Researcher: Which surface does this nanobody cover on its target, a DUF2442 domain-containing protein from Methylobacterium?

Target: MDEEDYALATARGQARANEPRAVGARYLSVPDTLVVTLSTGMELHVPVARIEGLAQAAAEDLHEIEVSPAGTGLHFPRLDADVYVPGLLAGITGSARWMARLPAAQAPAA

Starting binder: QVQLVESGGGLVQAGGSLRLSCAASGLTLSSYDVGWFRQAPGKEREFVAAIARDGGTYYADSVKGRFTISRDNSKNTQYLQMNSLKPEDTAVYYCAAWSFGPSDSDGFGFYWGQGTQVTVSS

Predicted complex (target, then binder):
Amino acid sequence: MDEEDYALATARGQARANEPRAVGARYLSVPDTLVVTLSTGMELHVPVARIEGLAQAAAEDLHEIEVSPAGTGLHFPRLDADVYVPGLLAGITGSARWMARLPAAQAPAA
Amino acid sequence: QVQLVESGGGLVQAGGSLRLSCAASGLTLSSYDVGWFRQAPGKEREFVAAIARDGGTYYADSVKGRFTISRDNSKNTQYLQMNSLKPEDTAVYYCAAWSFGPSDSDGFGFYWGQGTQVTVSS
Repeated sequence: MDEEDYALATARGQARANEPRAVGARYLSVPDTLVVTLSTGMELHVPVARIEGLAQAAAEDLHEIEVSPAGTGLHFPRLDADVYVPGLLAGITGSARWMARLPAAQAPAA
Repeated sequence: QVQLVESGGGLVQAGGSLRLSCAASGLTLSSYDVGWFRQAPGKEREFVAAIARDGGTYYADSVKGRFTISRDNSKNTQYLQMNSLKPEDTAVYYCAAWSFGPSDSDGFGFYWGQGTQVTVSS
């Protein structure tokens, strides 16, 4: 079954075997940031304003986060929203329409 | 196995044109948001252009009016026509296909190509 990774046809991308996975996630209301702890020991910090589905959420709804068993998904039960961790690592935080409206990266340090 | 393969990059003089192609295998491009990102040395990767799965097209402000994204579903290939090229357009260009959104019943997915170099000389 997993001898050849031909599960490529699930129509969903799969994280590569060597790519970082989420082992934890939390929301910081100041500075309004999703923090993902990765299997490498590093942390990914993403302003929630850049993430489709989270950008206009109330802070109280962002604190409950479930990490999928494979570490590729984050679920926000109060929003019924999902975030794909390999997308965050690649800088894709929304649909094509959403991405086109985002300001360039490298916001000034807060 | 999913593959996105870019071609059409190269060296061109300022004011010139190039057409990038991205052929997909192992997935159907029309079922995904598809597009192009670019990365110049020492800079972060930036969005260039995209076609949503519903057919809408979107462009970064820096390329509007000069670049045109298109898709040929019969060839499972997307294209980026780049006109009036400037030295600032010099970068590695990556094609991408992705699925994102809280109500996407297909789940999440993300694929990059390997990249193709575009160099615009003055």

Modeller: A strand, a loop and the helix beyond it. Structures and binding changes here are all predicted, not measured. Numbering is sequential along each chain, not an antibody scheme. Edited residues are always the binder's, and those they touch are the target's.

Researcher: What would you expect from glutamine in place of Phe108 and valine in place of Phe110, both in CDR3?

Modeller: Stronger binding, probably, so this becomes the incumbent. Both smaller side chains keep Tyr84 while giving up other contacts, and binder Phe100 now reaches it too. Perhaps the loop settles better with less bulk.

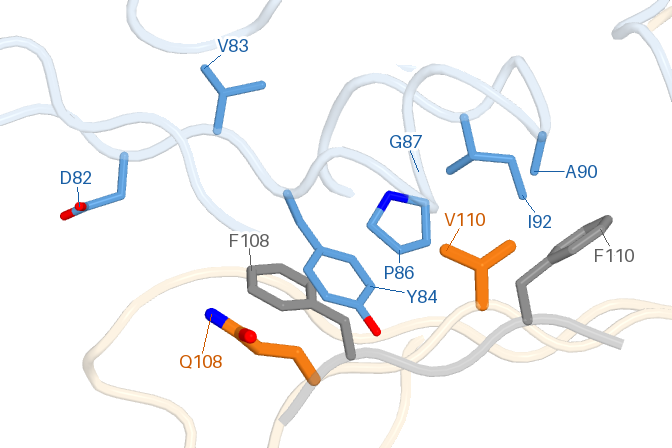
Gln108 and Val110 near Tyr84 and Ile92, with old side chains gray, new ones orange and target residues blue. Dashes in these pictures mark polar contacts in a single prediction; the text follows the consensus of the predictions, so the two can differ.

Researcher: What is your estimate for valine in place of Ala52 in CDR2, lysine in place of Pro102 in CDR3 and leucine in place of Gln108?

Modeller: Binding weakens greatly, by this estimate. The variant cannot be placed reliably, so contacts offer no explanation.

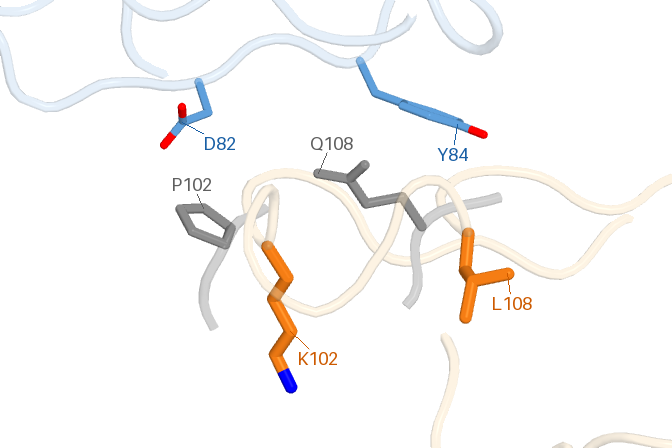
Leu108 and Lys102 with target Asp82 and Tyr84.

Researcher: Do leucine in place of Gln108 and threonine in place of Val110 make it stickier?

Modeller: No, predictably less sticky in the model. The binder shifts, Leu108 loses steady contact, and the more polar Thr110 only grazes Tyr84, Gly87 and Ile92.

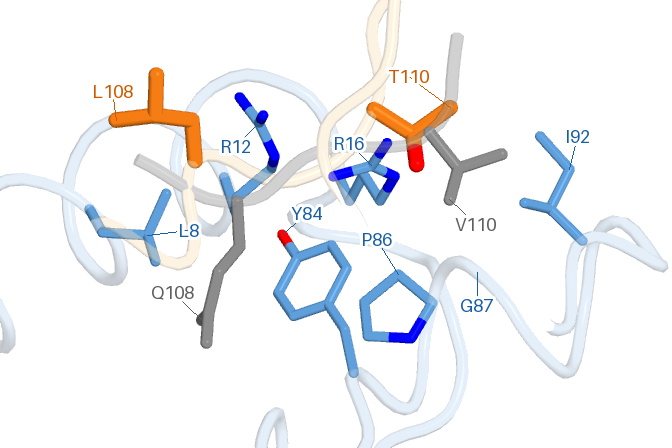
Thr110 and Leu108 with target Tyr84, Gly87 and Ile92.

Researcher: Suppose CDR3 has tryptophan in place of Phe100 and leucine in place of Val110. What happens?

Modeller: Binding likely improves greatly, making this the incumbent. The larger ring adds Glu52 and Val83 and hydrogen-bonds to Asp82's backbone, which phenylalanine's ring cannot do. It leaves Ile92, which Leu110 takes over, plausibly a good hydrophobic match. Binder Ser103 also settles against Gly73 and Asp82.

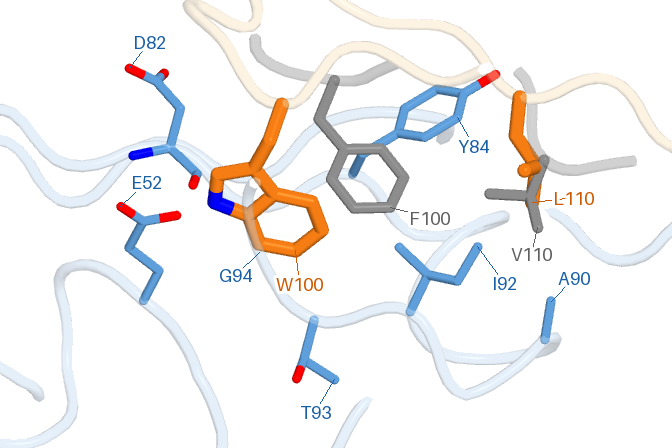
Trp100 and Leu110 with target Glu52, Asp82 and Ile92.

Researcher: With leucine in place of Gly101, proline in place of Gly109 and isoleucine in place of Leu110, would it hold more firmly?

Modeller: No, far less firmly, by prediction. Ile110 keeps Ile92, but binder Trp100 loses Val83, Tyr84 and its Asp82 bond. Removing flexible glycines may distort CDR3.

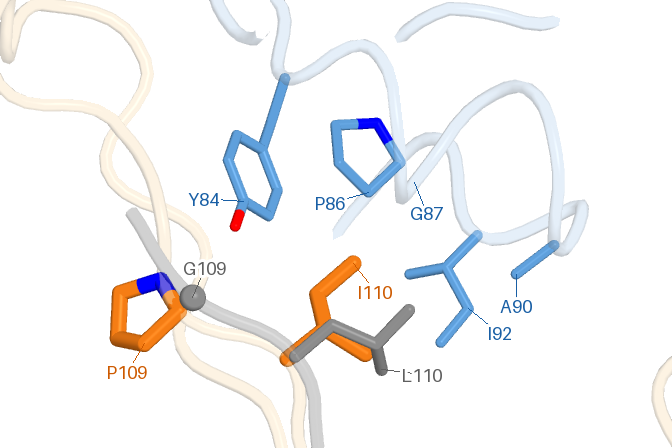
Ile110 and Pro109 with target Tyr84 and Ile92.

Researcher: What would you expect from aspartate in place of Tyr58 in CDR2, glycine in place of Ser103 and leucine in place of Gln108?

Modeller: Much weaker binding, likely. Tyrosine lies along the helix at Ala96, Arg97 and Ala100; short aspartate reaches only Ala100. The other edits remove hydrogen bonds to Asp82 and Val83's backbone, so the blame may be shared.

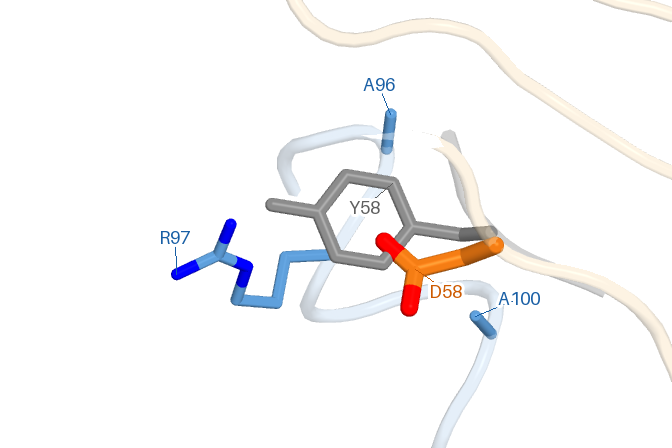
Asp58 with target Ala96, Arg97 and Ala100.

Researcher: Your estimate for histidine in place of Ser103 and tyrosine in place of Leu110?

Modeller: Binding weakens sharply, by this estimate. Tyr110 gains hydrogen bonds to Arg16 and Glu19, but the binder shifts, and both His103 and binder Trp100 lose the bonds to Asp82. The new contacts apparently do not compensate.

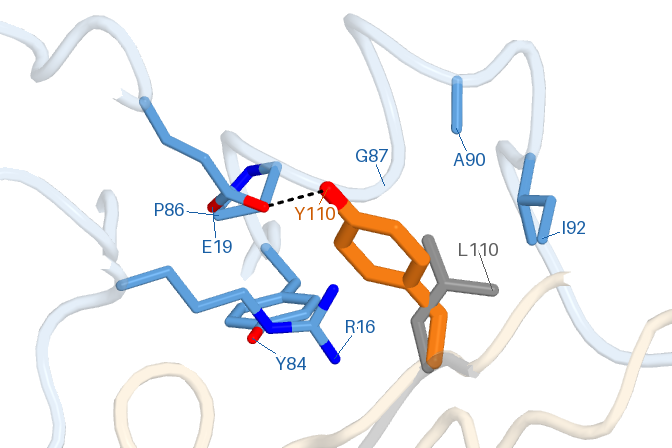
Tyr110 with target Arg16, Glu19 and Tyr84, the old binder overlaid.

Researcher: Do arginine in place of Tyr58 and alanine in place of Gly109 make it stickier?

Modeller: No, it is predicted to be far less sticky. Arg58 keeps only Ala100, while position 109 still just brushes Tyr84. Lost ring packing is a plausible cause.

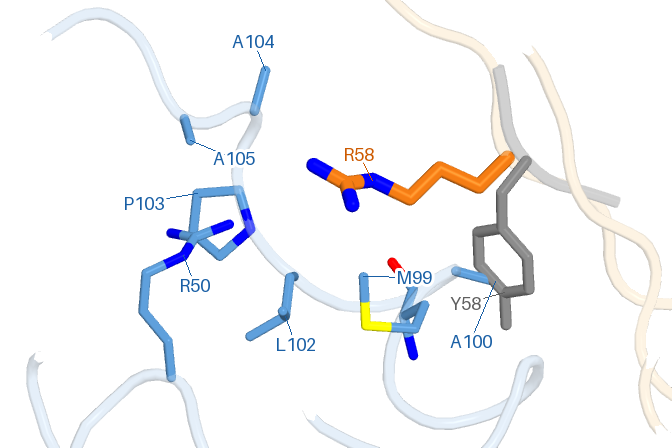
Arg58 with target Met99 and Ala100, the old binder overlaid.

Researcher: Suppose we put serine in place of Tyr58 and aspartate in place of both Gly101 and Gly109?

Modeller: Binding would probably weaken greatly. Little Ser58 retains only Ala100, and the binder's framework Phe47 leaves the helix. Neither aspartate finds a firm partner, and a salt bridge from binder Asp54 to Arg97 brings no rescue.

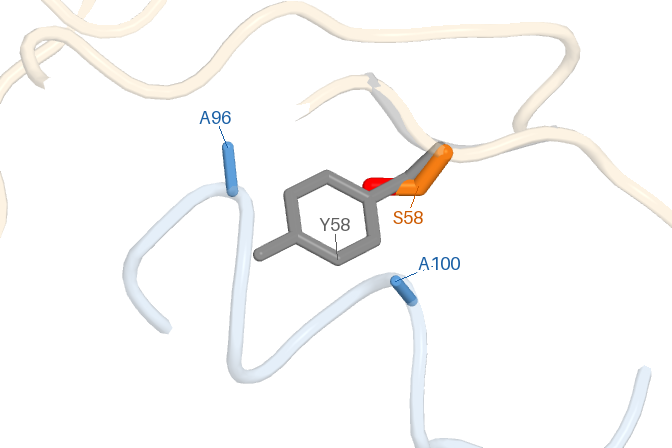
Ser58 with target Ala96 and Ala100, the old binder overlaid.

Researcher: Would it hold more firmly with valine in place of Ile51 in CDR2, isoleucine in place of Tyr58 and aspartate in place of Ser103?

Modeller: No, far less firmly, by prediction. Position 51 stays marginal, Ile58 trades Arg97 for Met99, and binder Phe47 again leaves the helix. Asp103 loses serine's hydrogen bonds to Asp82, whose like charge may repel it.

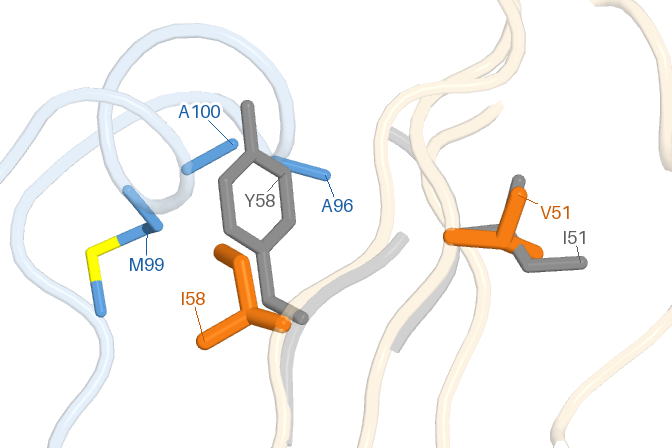
Ile58 and Val51 with target Ala96, Met99 and Ala100, the old binder overlaid.

Researcher: What would you expect in CDR3 from proline in place of Ser99, tyrosine in place of Ser105 and leucine in place of Gln108?

Modeller: Stronger binding, probably, and this becomes the incumbent. Neither serine has a steady contact, whereas Pro99 rests on Tyr84 and Tyr105 covers Thr72, Asp82, Val83 and Tyr84, bonding to Asp82's backbone. That seems to outweigh the hydrogen bonds lost at binder positions 100 and 108.

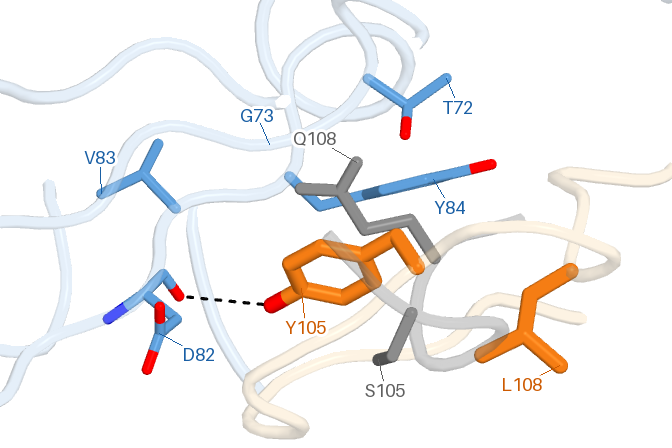
Tyr105 and Leu108 with target Thr72, Asp82 and Tyr84, the old binder overlaid.

Researcher: Your estimate for valine in place of Ala52 and alanine in place of Leu108?

Modeller: Binding weakens greatly, by this estimate. Both positions are marginal before and after, so their contacts explain little, though binder Tyr105 loses its Asp82 bond.

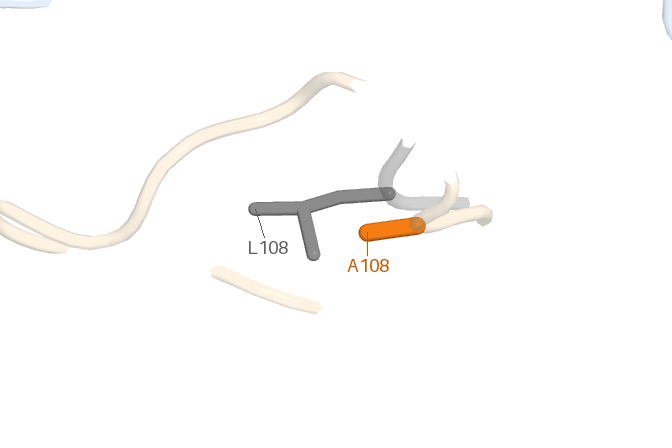
Ala108, with no target residue close enough to draw.

Researcher: Do arginine in place of Tyr59 in CDR2 and glutamate in place of Pro99 make it stickier?

Modeller: No, far less sticky, as modelled. Position 59 stays peripheral. Glu99 leaves Tyr84 to bond with Ser68 and Thr72, the binder shifts, and its hydrogen bonds to Asp82 and Tyr84 go. Proline may help hold the loop's shape.

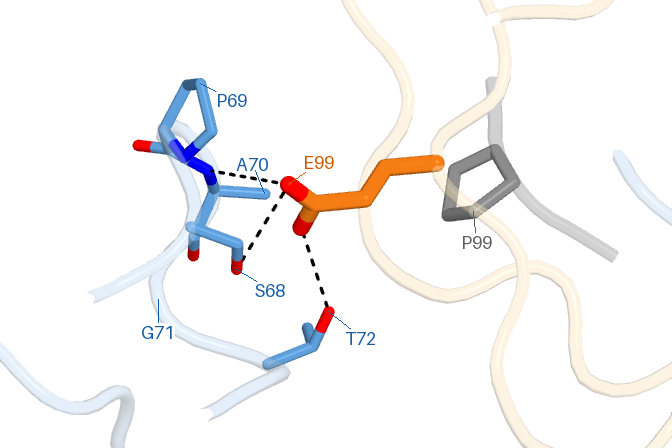
Glu99 with target Ser68 and Thr72, the old binder overlaid.

Researcher: Suppose we put valine in place of Ile51, asparagine in place of Tyr58 and glutamine in place of Trp100?

Modeller: Binding would probably weaken greatly. Asn58 keeps tyrosine's partners, but Gln100 holds none of tryptophan's broad patch, and the binder shifts. The missing tryptophan is the likeliest cause, though it is not isolated.

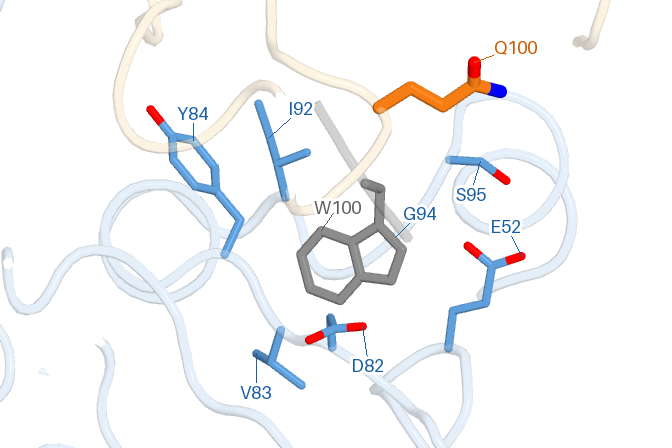
Gln100 with target Glu52, Val83 and Tyr84.

Researcher: Would it hold more firmly with proline in place of Asp33 in CDR1 and phenylalanine in place of Tyr59?

Modeller: No, far less firmly, by prediction, with no trustworthy placement. Proline cannot reproduce aspartate's hydrogen bond to Ala96's backbone, but that explanation is tentative.

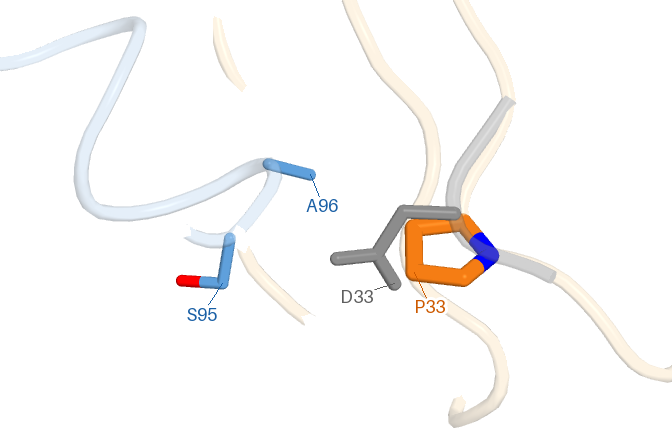
Pro33 with target Ser95 and Ala96, laid onto the earlier design's pose.

Researcher: What would you expect from histidine in place of Tyr105 and phenylalanine in place of Leu108?

Modeller: Much weaker binding, likely. His105 leaves the strand from Asp82 to Tyr84 for Thr72 and Gly73, perhaps because its smaller ring falls short. A backbone bond from Phe108 to Arg16 does not make up the difference.

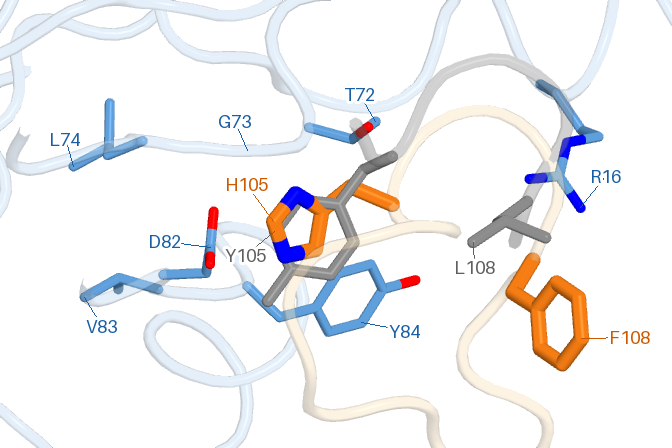
His105 and Phe108 with target Arg16, Thr72 and Asp82.

Researcher: Your estimate for leucine in place of Asp33 and arginine in place of Gly109?

Modeller: Binding weakens greatly, by this estimate. Arg109 gains a salt bridge with Glu19, but nonpolar Leu33 gives up the Ala96 bond and rests on Ser95. Binder Trp98 also leaves Ala96, and binder Tyr105 loses its Asp82 bond.

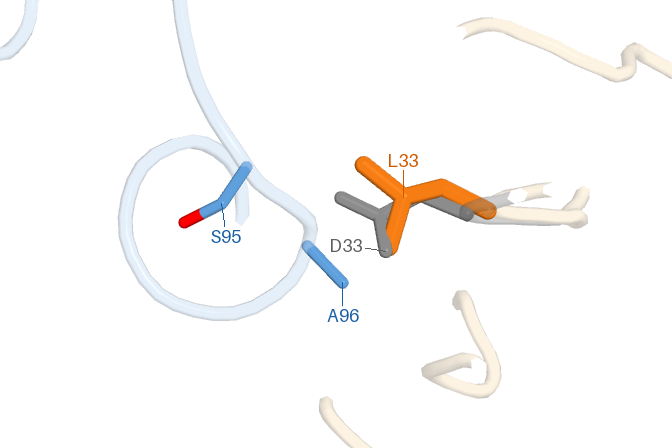
Leu33 with target Ser95 and Ala96.

Researcher: Which design comes out best?

Modeller: The incumbent, carrying Pro99, Trp100, Tyr105, Leu108 and Leu110. It has a confidently modelled interface and is predicted to bind far better than the start.

Final binder: QVQLVESGGGLVQAGGSLRLSCAASGLTLSSYDVGWFRQAPGKEREFVAAIARDGGTYYADSVKGRFTISRDNSKNTQYLQMNSLKPEDTAVYYCAAWPWGPSDYDGLGLYWGQGTQVTVSS

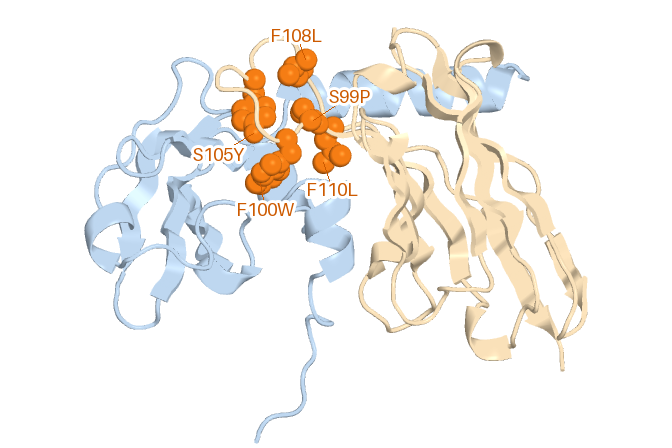
The final complex, target pale blue and binder pale orange, with changed side chains as orange spheres.

Researcher: So what does this target want from a binder?

Modeller: The predictions favor large aromatics over its strand from Asp82 to Tyr84: binder Trp100, and Tyr105 with its backbone-directed hydrogen bond, beside Pro99. Target Ile92 suits hydrophobic partners, namely Leu110, Trp98 and framework Phe37 and Trp112. The helix around target Ala96 favors Tyr58 and Phe47 for packing and Asp33 for hydrogen bonding.

Edits come in groups, so individual credit is uncertain; Leu108 appears in both better and worse variants. Still, the predictions argue against replacing binder Asp33, Tyr58, Ser103 or the glycines at 101 and 109, shrinking the rings at 100 and 105, or trading central contacts for polar ones at the edge.